The surface this nanobody covers is mostly helical, with a stretch of loop near the N-terminus, and it mixes aromatic and aliphatic side chains with acids and bases. It belongs to a DUF465 domain-containing protein from Luteibacter.

Target sequence: MFENQQRDDVEKFIHADAEIRRLYFRHKELDSKLEDAGRGCLALGDEALTQMKREKLQAKEQLQRMWETWQKSRH

Starting nanobody: QLQLVESGGGLVQAGGSMRLSCAASGTFFLDSMGWHRQAPGKQRELVAKILDGRTTYDDSVKGRFTISRDNTKNTVYLQMNSLKVEDTAVYYCAARAFLGDEFTYWGQGTQVTVSS

Backbone model:
Amino acid sequence: MFENQQRDDVEKFIHADAEIRRLYFRHKELDSKLEDAGRGCLALGDEALTQMKREKLQAKEQLQRMWETWQKSRH
Amino acid sequence: QLQLVESGGGLVQAGGSMRLSCAASGTFFLDSMGWHRQAPGKQRELVAKILDGRTTYDDSVKGRFTISRDNTKNTVYLQMNSLKVEDTAVYYCAARAFLGDEFTYWGQGTQVTVSS
């Protein structure tokens, strides 16, 4: 759950680790492609859409786990 | 609680220009911000949005409207040029949370009226 997170904390989190940055930007890339497909601007087959939705969710879930670990390490 | 406050609306003649501003209260991280509008009797529609420097515009406003954002202040702007009577609407500021899938935060709206 990422709502109402402070800008300084989120920026520190994103810059804390290369894997975090890779997952964050991958999530944004998949989000953009799925939005384009939903608007009819990018043609994707059903299997490709399902795959991208799954990958987007997996990236977000991993970021949530890394966020929780990172927050605990900051006491 | 996060609040979005629009300003800059009002009455303007067709062909004129107007700049809308929207400020988010507090220091929360917002992935993207944007503007939607709702004309009388119509559904609310996307006008423009900005995410990490990338902009998206509705076709009806391309070339006339420009969205920009000051990330240090969580402030978004909409420069509206060459205004037409059909641009008359209530304009709403909107924002997404960190890793948000949809616009979760909305302003109360500001009226833009374009007179011929």

Residues are numbered sequentially along each chain, not by an antibody scheme. Every structure and binding outcome here is computed rather than measured. Each design is built on and compared with the baseline, the best design so far.

Q: Is F28→N, in the binder's CDR1, predicted to gain affinity?

A: No, predicted affinity is about the same, and the baseline stays. The phenyl ring rests against the target's loop residues N4 and Q6, while the smaller, polar asparagine only grazes that loop. The ring's packing seems to contribute little.

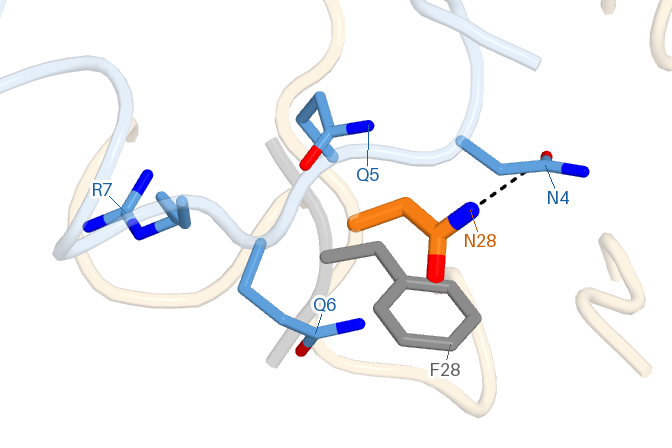
Binder F28→N beside target N4, Q5, Q6 and R7, with the old side chain gray, the new one orange and target residues blue. Only one of the repeated predictions is pictured each time, with dashes for its possible hydrogen bonds; the description keeps to bonds found in a majority of the models.

Q: Do F29→M in CDR1 and Y105→R in CDR3 together weaken the modelled interaction?

A: Yes, it is predicted to weaken, and both swaps are dropped. In the baseline, F29 lies against target R7, V10 and E11, and Y105 hydrogen-bonds to target N4. The variant cannot be placed reliably, and neither swap can be blamed alone.

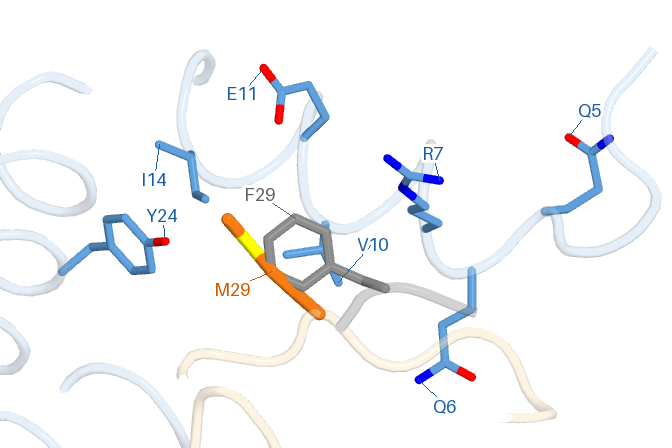
Binder F29→M, with target residues including R7, V10 and E11.

Q: How does S32→D, in CDR1, change predicted binding?

A: It boosts predicted binding and becomes the baseline. Serine has no steady target contact, and aspartate sits near the target's D31, a like charge. That would ordinarily repel, so the contacts do not explain the gain.

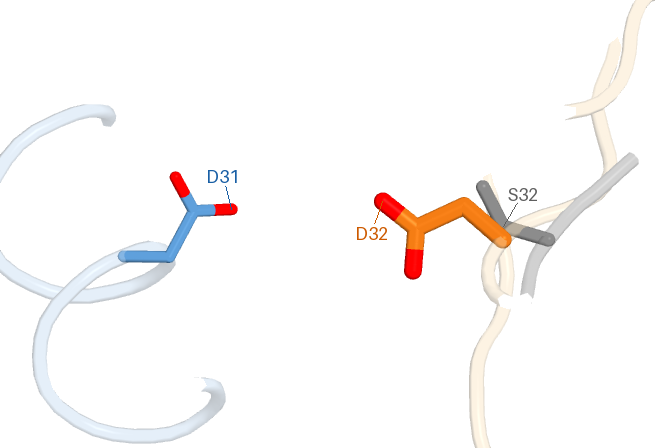
Binder S32→D beside target D31.

Q: Is F98→Y, in CDR3, expected to strengthen binding?

A: No, predicted binding gets far weaker, so F98 stays. Its ring nestles among target F2, V10, F13, Y24 and W67. Tyrosine adds a hydroxyl that this greasy pocket may be unable to accommodate, though there is no dependable model of the variant to confirm it.

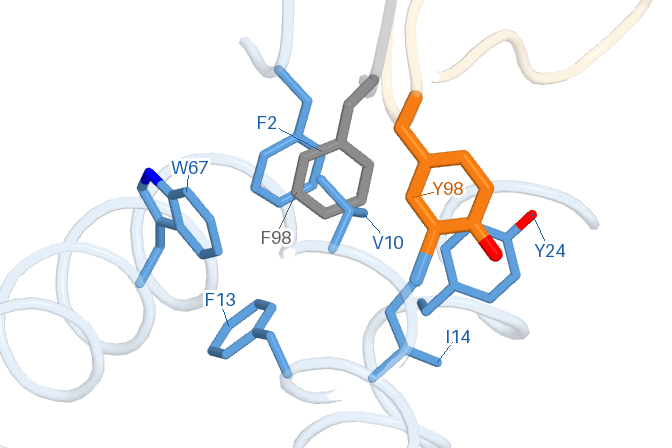
Binder F98→Y among target F2, V10, F13, I14, Y24 and W67.

Q: Does R96→K, in CDR3, bring a gain in computed affinity?

A: Yes, computed affinity improves, and K96 joins the baseline. Arginine forms a salt bridge with target D31; lysine bridges both D31 and E35, despite lying near the target's positive K28. Binder D32 also gains a salt bridge to that K28. Better charge pairing plausibly accounts for the improvement.

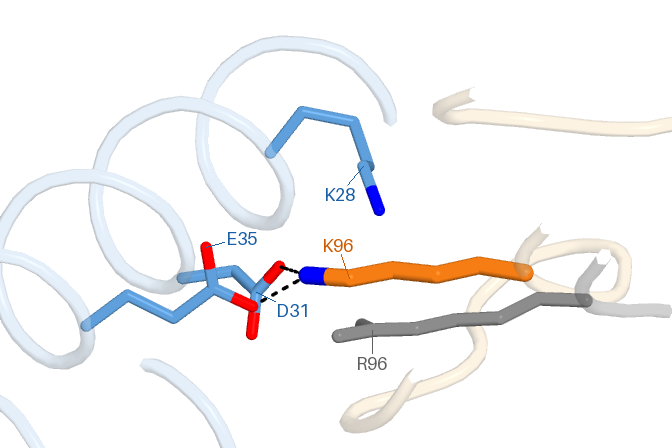
Binder R96→K with target K28, D31 and E35.

Q: Does F28→D weaken the predicted interaction?

A: No, it is essentially unaffected in the model, and the baseline keeps F28. Aspartate holds on to target N4 but gives up the packing against Q6. Elsewhere, binder D58 gains a salt bridge to target R39, while Y105 loses its hydrogen bond to the target's N4 backbone.

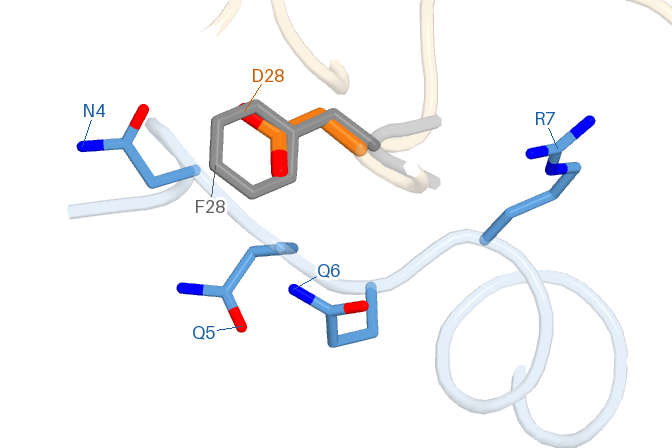
Binder F28→D beside target N4, Q5, Q6 and R7.

Q: What does G100→W, in CDR3, do to modelled binding?

A: It erodes modelled binding severely and is discarded. Glycine only brushes target K28 and D31, and the tryptophan variant has no trustworthy placement. The loop may lack room for a large ring, or it may need glycine's backbone freedom.

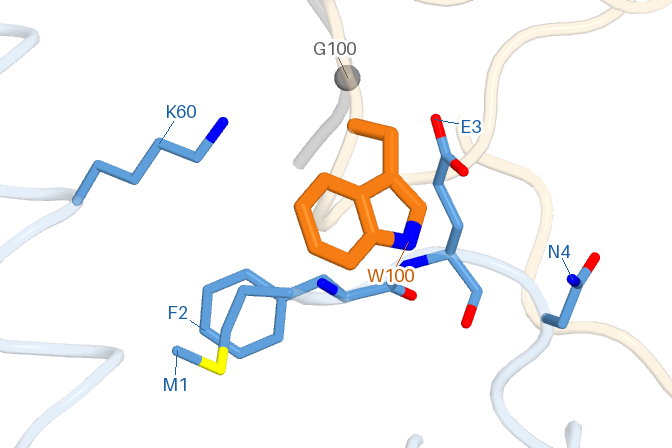
Binder G100→W, laid onto the earlier design's pose, with target M1, F2, E3, N4 and K60.

Q: Do F29→R and the CDR3 swap L99→F together strengthen predicted binding?

A: No, predicted binding gets much weaker, and neither is kept. R29 gains a salt bridge to target E11 and a hydrogen bond to Y24, but loses the ring's packing against R7 and E11. F99 keeps leucine's partners, target F2, Y24, H27, K60 and L63. Lost packing at 29 or crowding at 99 could be responsible; this design cannot separate them.

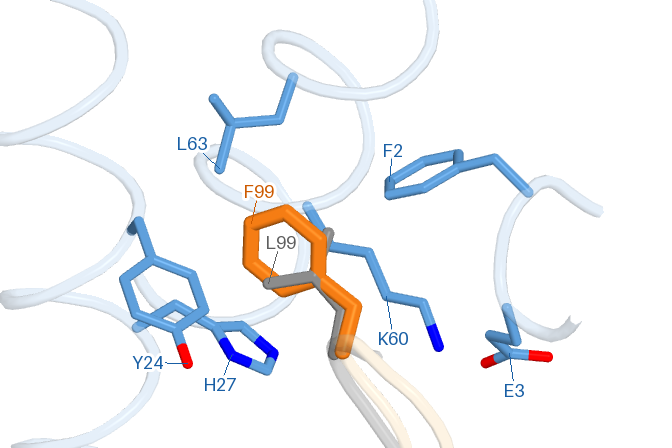
Binder L99→F with target F2, E3, Y24, H27, K60 and L63.

Q: Is L51→F, in CDR2, a predicted gain in affinity?

A: Yes, predicted affinity improves, and F51 is carried forward. Leucine touches only target K28, whereas phenylalanine also reaches Y24 and F25. The broader ring probably helps by covering aromatic surface that leucine leaves open.

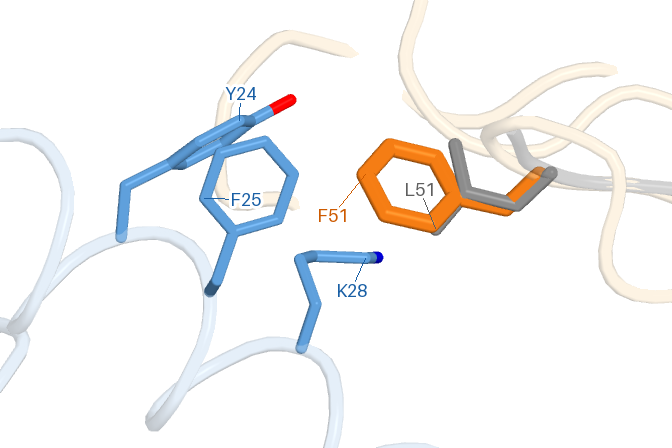
Binder L51→F with target Y24, F25 and K28.

Q: Is Y105→L expected to weaken the interaction?

A: No, the computed interaction hardly changes, and the baseline stands. Tyrosine hydrogen-bonds to target N4, including its backbone, while leucine makes no lasting contact. Binder D101 also loses its salt bridge to target K60, so these polar links appear dispensable.

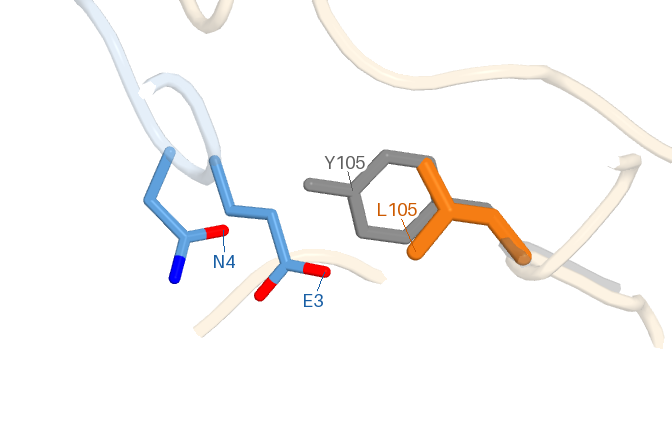
Binder Y105→L beside target E3 and N4.

Q: In brief, how does L99→D change computed binding?

A: It leaves computed binding about as is, and L99 remains. Aspartate still sits against target F2, Y24, H27 and L63, trading a backbone hydrogen bond to K60 for a hydrogen bond to H27. Binder G100 and D101 add hydrogen bonds to target K28 and H27, respectively, which may offset the cost of putting a charge in leucine's place.

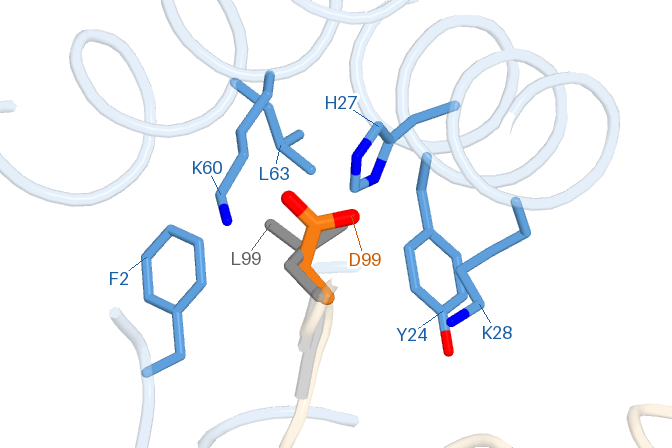
Binder L99→D with target F2, Y24, H27, K28, K60 and L63.

Q: Do K49→H in CDR2 and K96→H together strengthen modelled binding?

A: No, modelled binding gets far weaker, so both lysines stay. K49 forms a salt bridge with target E35, and K96 with target D31 and E35. The histidines, shorter and mostly neutral, make none of these, and binder L46 also loses contact with target R39. Lost charge pairing is the likely cause, though each swap's share is unknown.

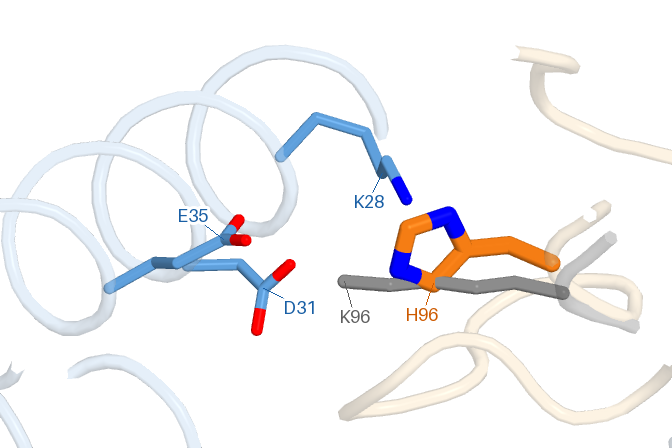
Binder K96→H with target K28, D31 and E35.

Q: Does F98→V raise predicted affinity?

A: No, it reduces predicted affinity and is dropped. Phenylalanine spans target F2, V10, F13, I14, Y24 and W67, while valine reaches only F2. Being hydrophobic is apparently not enough without the size to fill the pocket.

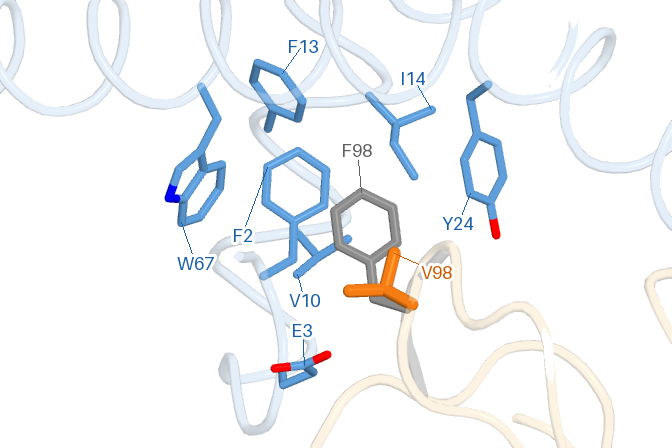
Binder F98→V with target residues including F2, V10, F13, I14, Y24 and W67.

Q: Does K96→R weaken the computed interaction?

A: Yes, it is predicted to weaken greatly, and K96 stays. Arginine now bridges the same target D31 and E35 as lysine, so those bridges alone cannot explain the preference for lysine, here or earlier. Framework residue L46 loses contact with target R39, hinting at a shifted fit, but the size of the drop is unexplained.

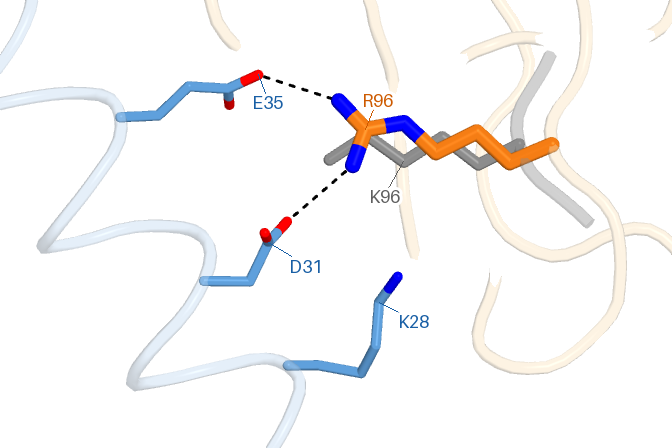
Binder K96→R with target K28, D31 and E35.

Q: What effect does F28→Y have on predicted binding?

A: Predicted binding stays roughly level, and the baseline is unchanged. Tyrosine keeps the packing against target N4 but not Q6, and binder D101 loses its bridge to target K60. As with asparagine and aspartate, this position seems undemanding.

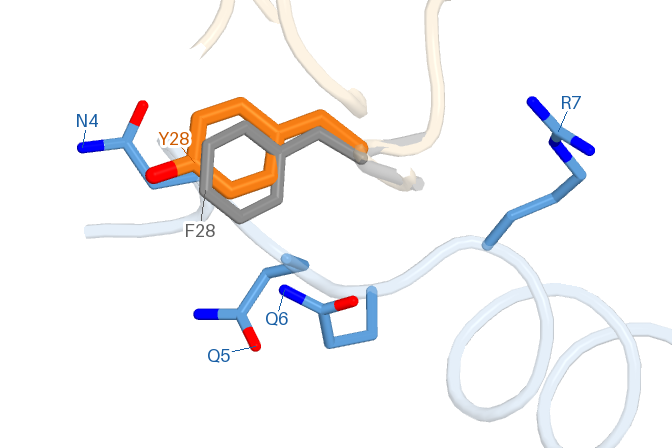
Binder F28→Y beside target N4, Q5, Q6 and R7.

Q: Are F29→Y and the CDR3 swap T104→S together expected to strengthen binding?

A: Yes, they strengthen predicted binding, and both enter the baseline. Y29 keeps the backbone hydrogen bond to target Q5 and the packing against R7, V10, E11 and I14, and it now hydrogen-bonds to target Y24 instead of leaning on it. T104 skims target E3, while S104 has no steady contact. The new hydrogen bond is a tempting explanation, but neither swap is tested alone.

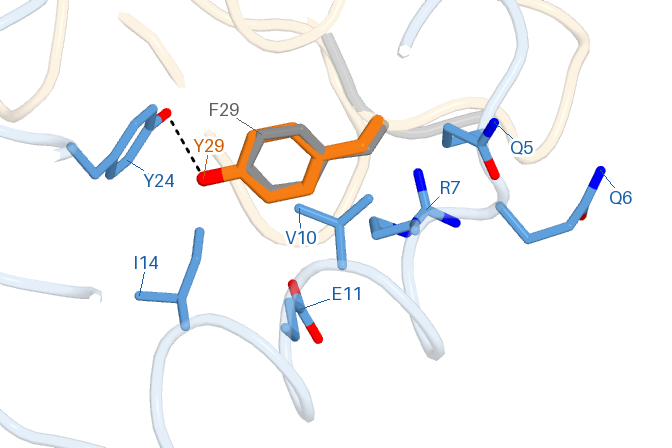
Binder F29→Y with target Q5, Q6, R7, V10, E11, I14 and Y24.

That design is the best overall. It carries F29→Y, S32→D, L51→F, R96→K and T104→S, and is predicted to bind far better than the starting nanobody, with a confidently modelled interface.

Final nanobody: QLQLVESGGGLVQAGGSMRLSCAASGTFYLDDMGWHRQAPGKQRELVAKIFDGRTTYDDSVKGRFTISRDNTKNTVYLQMNSLKVEDTAVYYCAAKAFLGDEFSYWGQGTQVTVSS

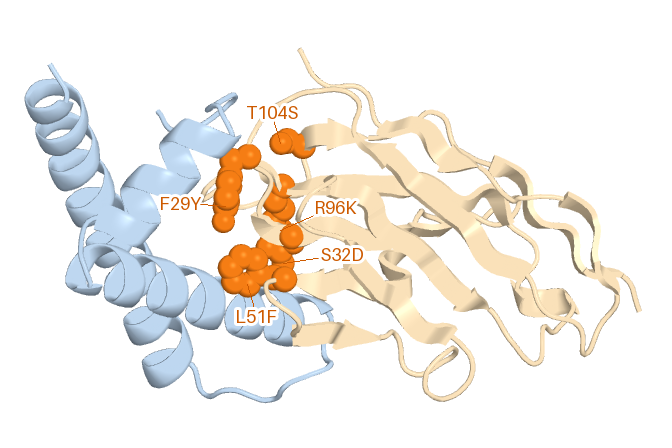
The whole final complex, with the target pale blue, the binder pale orange and side chains that differ from the start as orange spheres.

The predictions favor a binder that fits rings to this target's nonpolar surface: phenylalanine at 98 in the hydrophobic pocket, phenylalanine at 51 against target Y24 and F25, and probably an aromatic at 29, although that position only changes in paired swaps. They also favor matched charges, with lysines at 49 and 96 facing the acidic patch of target D31 and E35, and aspartate at 32 near target K28.

Binder positions 28 and 105 look more forgiving, and 99 accepts aspartate as well as leucine. The predictions argue against shrinking the side chain at 98 or adding a hydroxyl to it, replacing glycine at 100 with tryptophan, using arginine at 96, and trading the lysines at 49 and 96 together for histidines.